# Fitting a nanobody to protocatechuate 3,4-dioxygenase

How can a binder cover oily side chains without stranding the charges beside them? This site on the alpha chain of Pseudomonas putida protocatechuate 3,4-dioxygenase mixes both, and burying a charge is costly unless new partners replace its water.

Target: PIELLPETPSQTAGPYVHIGLALEAAGNPTRDQEIWNRLAKPDAPGEHILLLGQVYDGNGHLVRDSFLEVWQADANGEYQDAYNLENAFNSFGRTATTFDAGEWTLHTVKPGVVNNAAGVPMAPHINISLFARGINIHLHTRLYFDDEAQANAKCPVLNLIEQPQRRETLIAKRCEVDGKTAYRFDIRIQGEGETVFFDF

Starting nanobody: QVQLQESGGGLVQAGGSLRLSCAASGSSGFIYDMGWYRQAPGKEREFVAAIPYFGVKFYRDSVKGRFTISRDNAKNTVYLQMNSLKPEDTAVYYCAALVLDGDGLYLYWGQGTQVTVSS

Here is the predicted structure of the unmutated complex.
Amino acid sequence: PIELLPETPSQTAGPYVHIGLALEAAGNPTRDQEIWNRLAKPDAPGEHILLLGQVYDGNGHLVRDSFLEVWQADANGEYQDAYNLENAFNSFGRTATTFDAGEWTLHTVKPGVVNNAAGVPMAPHINISLFARGINIHLHTRLYFDDEAQANAKCPVLNLIEQPQRRETLIAKRCEVDGKTAYRFDIRIQGEGETVFFDF
Amino acid sequence: QVQLQESGGGLVQAGGSLRLSCAASGSSGFIYDMGWYRQAPGKEREFVAAIPYFGVKFYRDSVKGRFTISRDNAKNTVYLQMNSLKPEDTAVYYCAALVLDGDGLYLYWGQGTQVTVSS
Repeated sequence: PIELLPETPSQTAGPYVHIGLALEAAGNPTRDQEIWNRLAKPDAPGEHILLLGQVYDGNGHLVRDSFLEVWQADANGEYQDAYNLENAFNSFGRTATTFDAGEWTLHTVKPGVVNNAAGVPMAPHINISLFARGINIHLHTRLYFDDEAQANAKCPVLNLIEQPQRRETLIAKRCEVDGKTAYRFDIRIQGEGETVFFDF
Repeated sequence: QVQLQESGGGLVQAGGSLRLSCAASGSSGFIYDMGWYRQAPGKEREFVAAIPYFGVKFYRDSVKGRFTISRDNAKNTVYLQMNSLKPEDTAVYYCAALVLDGDGLYLYWGQGTQVTVSS
């Protein structure tokens, strides 16, 4: 039967990224962001890490309604592109900032090295797609690690950024949270210290 | 307004193959997810496969190993290669895209393409 779909934006994937088309096949957890923000089970190979950060607008205020989609290689530098909740590691994750702290979190393993199309190693990195619903901005960036300085210096993608001081906006800072290795990556959408974004 | 145009449906014998395509056109924003749903007569529309921008592939359990989804971001086109087709795969297949379009995030649907698998 031919029926018009009722009010398209509100009935389909809902207003939140975590309930989009890609997540339905994975058992579409209702609103438990921690399931989608855990790329690695405890038995996944590699160095287990916590990623966290906040998103700031051009006036330095927190953006509390933002979502991140991440894409990364596993610890061996291989992408696991067939998502399954039973996998020890999936290369795909999504997370959102909390209302209170405006902070997102991801649980994963440190990615291994991936070569670019020319066969040149890229520094360990995580690809990030940011949606900031309150501002209606969609942006792409990468998270690199501050304890990979030699790899970062040779990375063909970081070296595309002509101003070296701007490369620092892509470098997550190693820290410790509750005894766990963590990296902080704050994203600044515009203004002073604006994060470098890529046009993919 | 994003418009989705499916192609590639048709009639095929069990065990055969079809390749569906869906191109997104029009003035559109960034396309997050593209994917396929299907609806058989008298049944609810069900998820088949999806592929977000970065290329991770999601499948309904019943099609894993038989269907392959892929996308070409430069052409805003998603494909569904359907192998080892069964009569149970008979349905209208709908393309869907999740798009950031001006003032928000919207889900768009195509008009559907018929796939009929005969025994």

All structures and binding outcomes here are computed predictions, not laboratory measurements. Numbering is sequential, rather than by an antibody scheme. Each mutant alters the incumbent, the best nanobody so far.

## 1. L100→F and L107→I

In CDR3, L100 rests against target F131, and L107 against target L21. What do a ring and a repositioned branch offer?

Prediction: Modelled binding is essentially unchanged, so the starting design stays. The pose shifts, F100 adds target N136, and I107 moves to target L5. Losses elsewhere, including binder K57's salt bridge, may offset the gains.

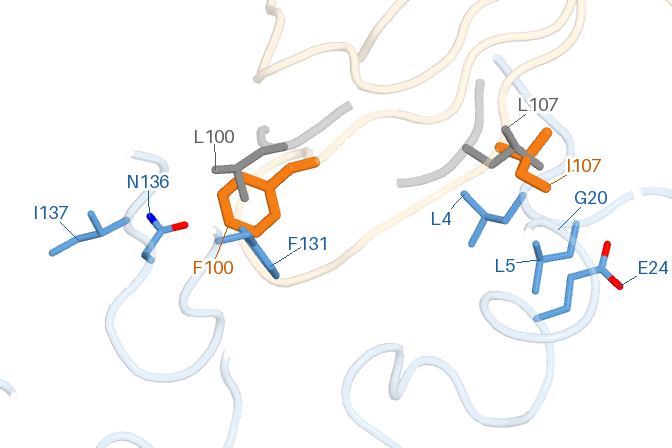
L100→F and L107→I near target L5, F131 and N136, with old side chains gray, new ones orange and target residues blue. The close-ups each come from a single predicted structure, whose polar contacts are dashed; the text follows the consensus of the predictions, so the two can differ.

## 2. Y32→H and Y106→F

Y32 in CDR1 contacts target F131 and hydrogen-bonds to target H138, while Y106 in CDR3 grazes target P9. Are these tyrosines replaceable?

Prediction: The mutant underperforms in silico. It cannot be placed reliably, so no contacts explain the decline.

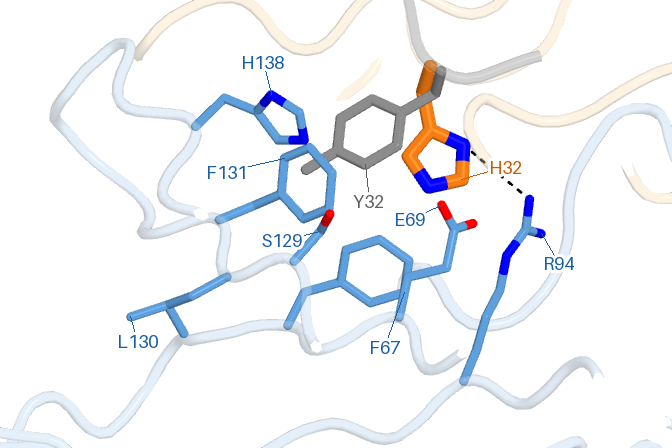
Y32→H beside target F131 and H138.

## 3. Y32→R and L107→I

Y32 lies against target F131 and H138, and L107 against target L21. What happens when a flexible cation accompanies the isoleucine?

Prediction: The modelled interface improves greatly, making this the incumbent. R32 hydrogen-bonds to the backbone of target I19 and meets target F67 and R94, while I107 has no stable partner. Arginine's reach and the nearby acidic target E69 may outweigh repulsion from R94, although neither mutation is tested alone.

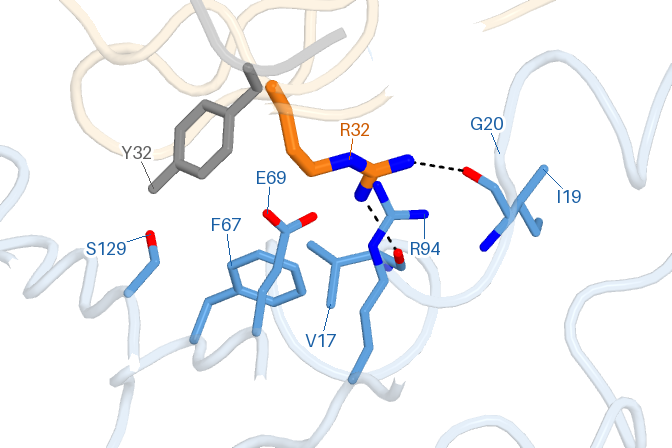
Y32→R among target I19, F67, E69 and R94.

## 4. R32→Y and Y106→D

R32 bonds to the target backbone at I19, whereas Y106 now lacks a consistent contact. How does tyrosine at 32 fare alongside an acid in CDR3?

Prediction: Computed affinity is far lower. In a shifted pose, Y32 touches target F67, F131 and H138 without the backbone bond, suggesting that ring contacts cannot replace it.

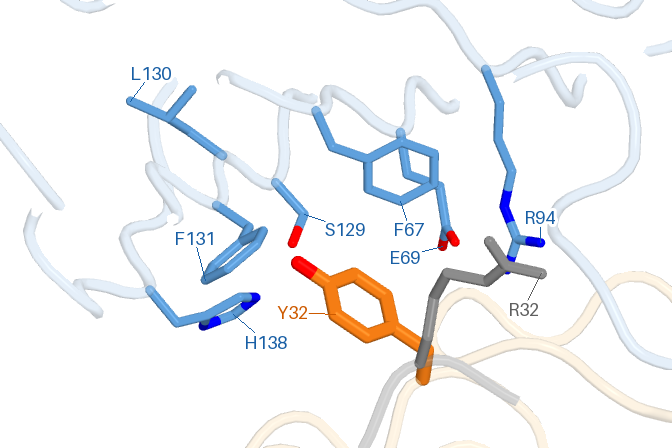
R32→Y near target F67, F131 and H138.

## 5. R32→Y and K57→A

K57 in CDR2 pairs its backbone with target D81 and Y83 and forms a salt bridge with D81. What if it becomes alanine while R32, the partner of target I19, becomes tyrosine?

Prediction: The pair is expected to diminish binding sharply. No dependable pose emerges, so blaming the two lost positive charges remains conjecture.

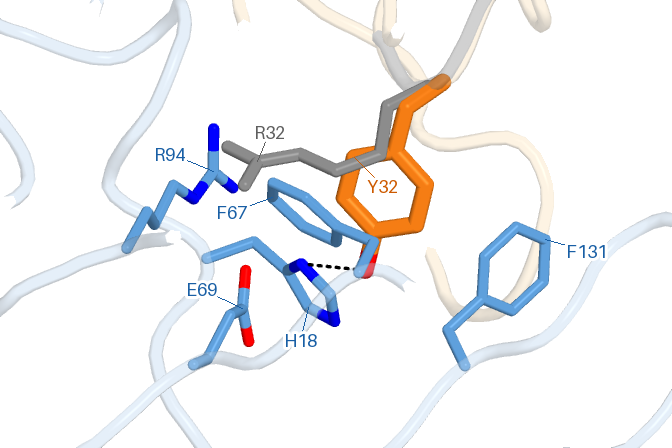
R32→Y near target E69 and R94, with the incumbent overlaid on the mutant's pose.

## 6. R32→Y and G104→D

G104 in CDR3 only brushes target Y16, while R32 engages target I19, F67 and R94. Does an acid at 104 suit tyrosine at 32?

Prediction: The modelled interface deteriorates severely. The nanobody shifts, with Y32 against target F67 and F131 and D104 skimming target T12 and G14. Three large declines share R32→Y, which implicates arginine's loss without isolating it.

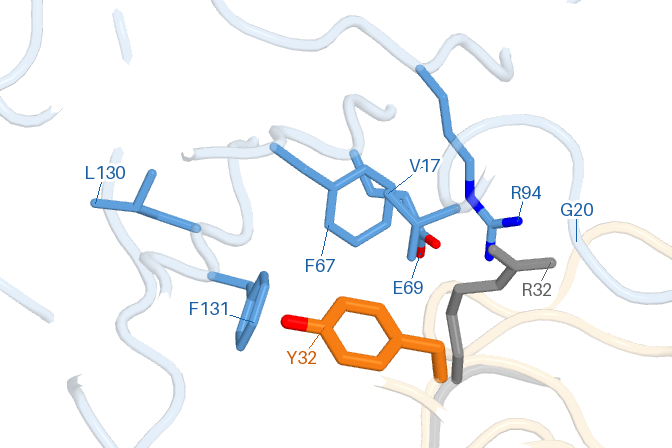
R32→Y beside target F67, R94 and F131.

## 7. F30→Q and G35→I

Within CDR1, F30 leans on target F131 and H138, and G35 scarcely reaches target L21. What follows from making one polar and the other bulky?

Prediction: Modelled binding is greatly reduced, with no trustworthy pose to inspect. Lost aromatic packing or crowding at 35 could be responsible.

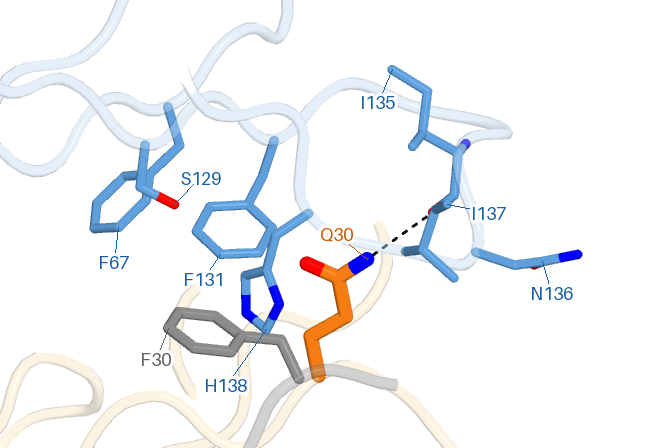
F30→Q near target F131 and H138.

## 8. V56→M and L100→Y

V56 in CDR2 touches target W71, Y83 and F92, and L100 touches target F67 and F131. Is there room for longer side chains?

Prediction: This mutant slightly outperforms the incumbent in silico and replaces it. M56 keeps valine's partners and adds target Q80, D81, A82, N90 and S91. Y100 retains target F131 and hydrogen-bonds to the target backbone at A132. Either wider packing or the new bond could help.

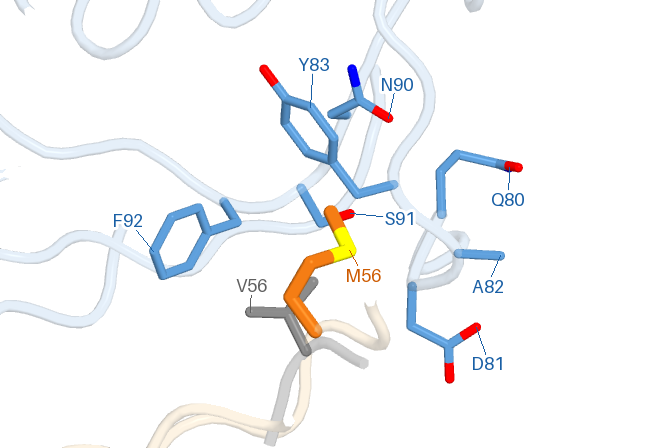
V56→M among target Q80, Y83, N90 and F92.

## 9. F54→L and L98→E

F54 in CDR2 spans target strand residues E69 to W71, N127 to S129, and H140. L98 in CDR3 contacts target L5. How do a smaller hydrophobe and an acid compare?

Prediction: Computed affinity is much lower. L54 keeps only target W71, while E98 lies against target L5 and L21. Both an underfilled pocket and a charge among leucines are plausible costs.

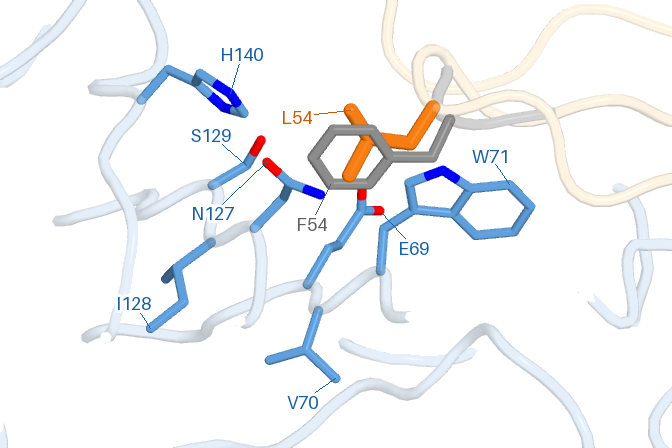
F54→L beside target W71, N127, S129 and H140.

## 10. M56→V and L98→D

M56 reaches across the target surface around Y83 and F92, and L98 meets target L5. What about shortening both, with a charge at 98?

Prediction: Modelled binding is reduced. The pose moves, V56 covers less surface, and D98 hydrogen-bonds to the backbone of target L21. That bond may not repay the lost packing or the cost of dehydrating an acid.

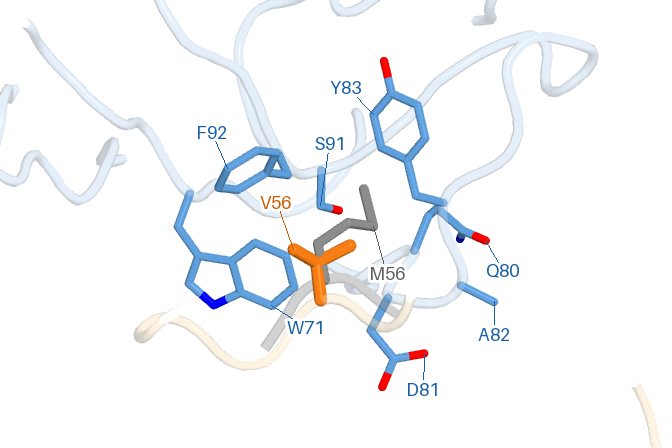
M56→V near target W71, Y83 and F92.

## 11. Y100→F

Y100 sits against target F131 and bonds to the backbone of target A132. Does its hydroxyl matter?

Prediction: Computed affinity holds about level, and the incumbent stays. F100 contacts both residues in a shifted pose, suggesting that the hydrogen bond brings little net benefit.

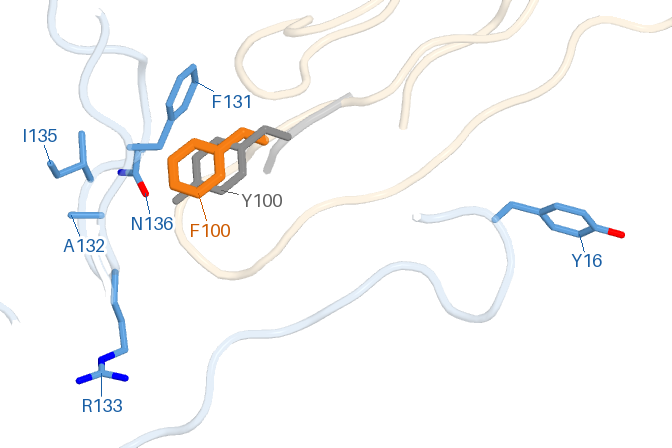
Y100→F beside target F131 and A132.

## 12. F54→W

F54 nestles among target strand residues including W71, S129 and H140. How does a larger ring fare?

Prediction: The modelled interface is about as good, and F54 is retained. W54 touches target W71, N127 and H140 and hydrogen-bonds to target S129, perhaps compensating for the packing it gives up.

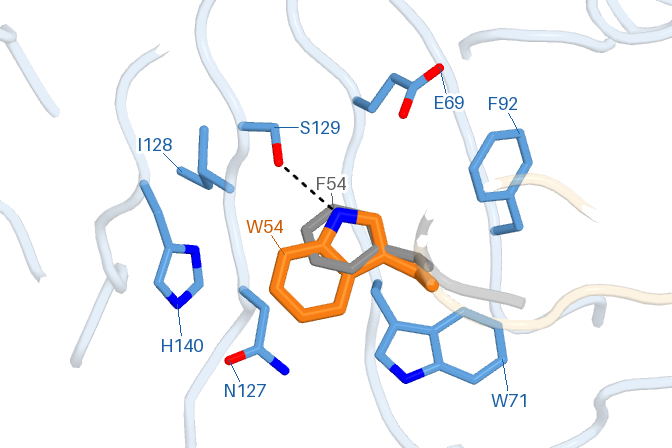
F54→W among target W71, N127, S129 and H140.

## 13. G55→L

G55 in CDR2 makes only glancing contact with target W71 and D81. What does adding a side chain do?

Prediction: Expected binding is effectively unchanged, so glycine stays. Leucine merely grazes the same residues, probably burying little extra surface.

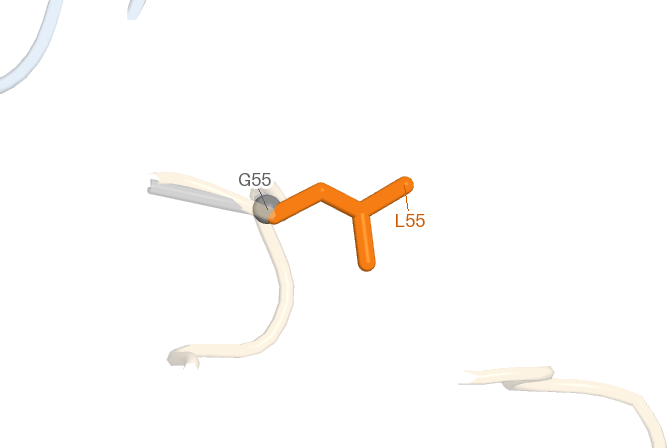
G55→L, with no target residue close enough to draw.

## 14. L105→S

L105 in CDR3 hardly meets target L5. Does a small polar residue make a difference?

Prediction: Serine is predicted to boost binding, and this mutant becomes the incumbent. S105 only brushes target T12, so its contacts do not explain the gain. It may suit an exposed loop better than leucine does.

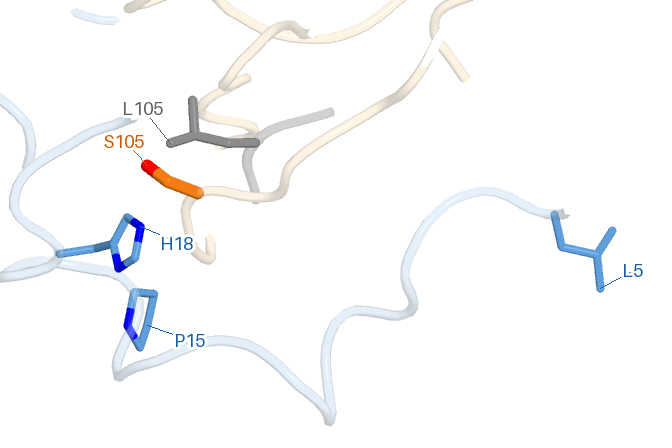
L105→S near target L5, P15 and H18.

## What this target wants

The best design is mutant 14, carrying Y32→R, V56→M, L100→Y, L105→S and L107→I. Its interface is confidently modelled, and its predicted binding far exceeds the starting design's.

Final nanobody: QVQLQESGGGLVQAGGSLRLSCAASGSSGFIRDMGWYRQAPGKEREFVAAIPYFGMKFYRDSVKGRFTISRDNAKNTVYLQMNSLKPEDTAVYYCAALVYDGDGSYIYWGQGTQVTVSS

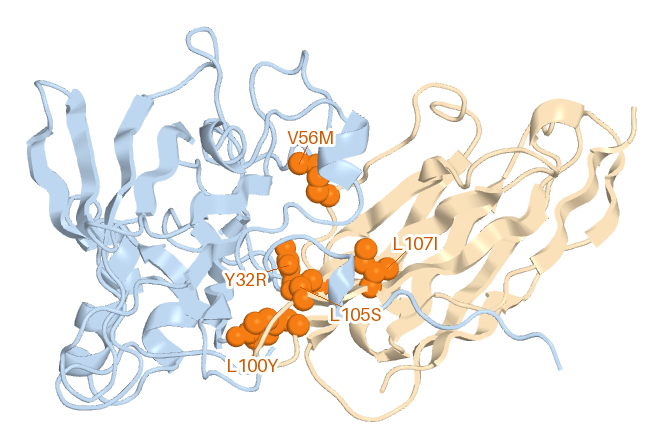
The final complex, with the target pale blue, the nanobody pale orange and side chains that differ from the start as orange spheres.

In CDR1, the predictions favor complementary charges beside an aromatic ring. In the final model, binder R32 forms a salt bridge with target E69, binder D33 forms another with target R94, and binder F30 covers target F131 and H138.

In CDR2, they favor an aromatic residue at 54 against the target's strands, a long flexible hydrophobe at 56, and lysine at 57 beside target D81. In CDR3, they favor leucine at 98 against target L21, either tyrosine or phenylalanine at 100 against target F131, and a small polar residue at 105.

The changes to avoid are rings at 32, acids at 98, smaller side chains at 54 or 57, and a polar residue at 30 combined with bulk at 35. These warnings all come from paired mutations, so the predicted cost of each alone remains uncertain.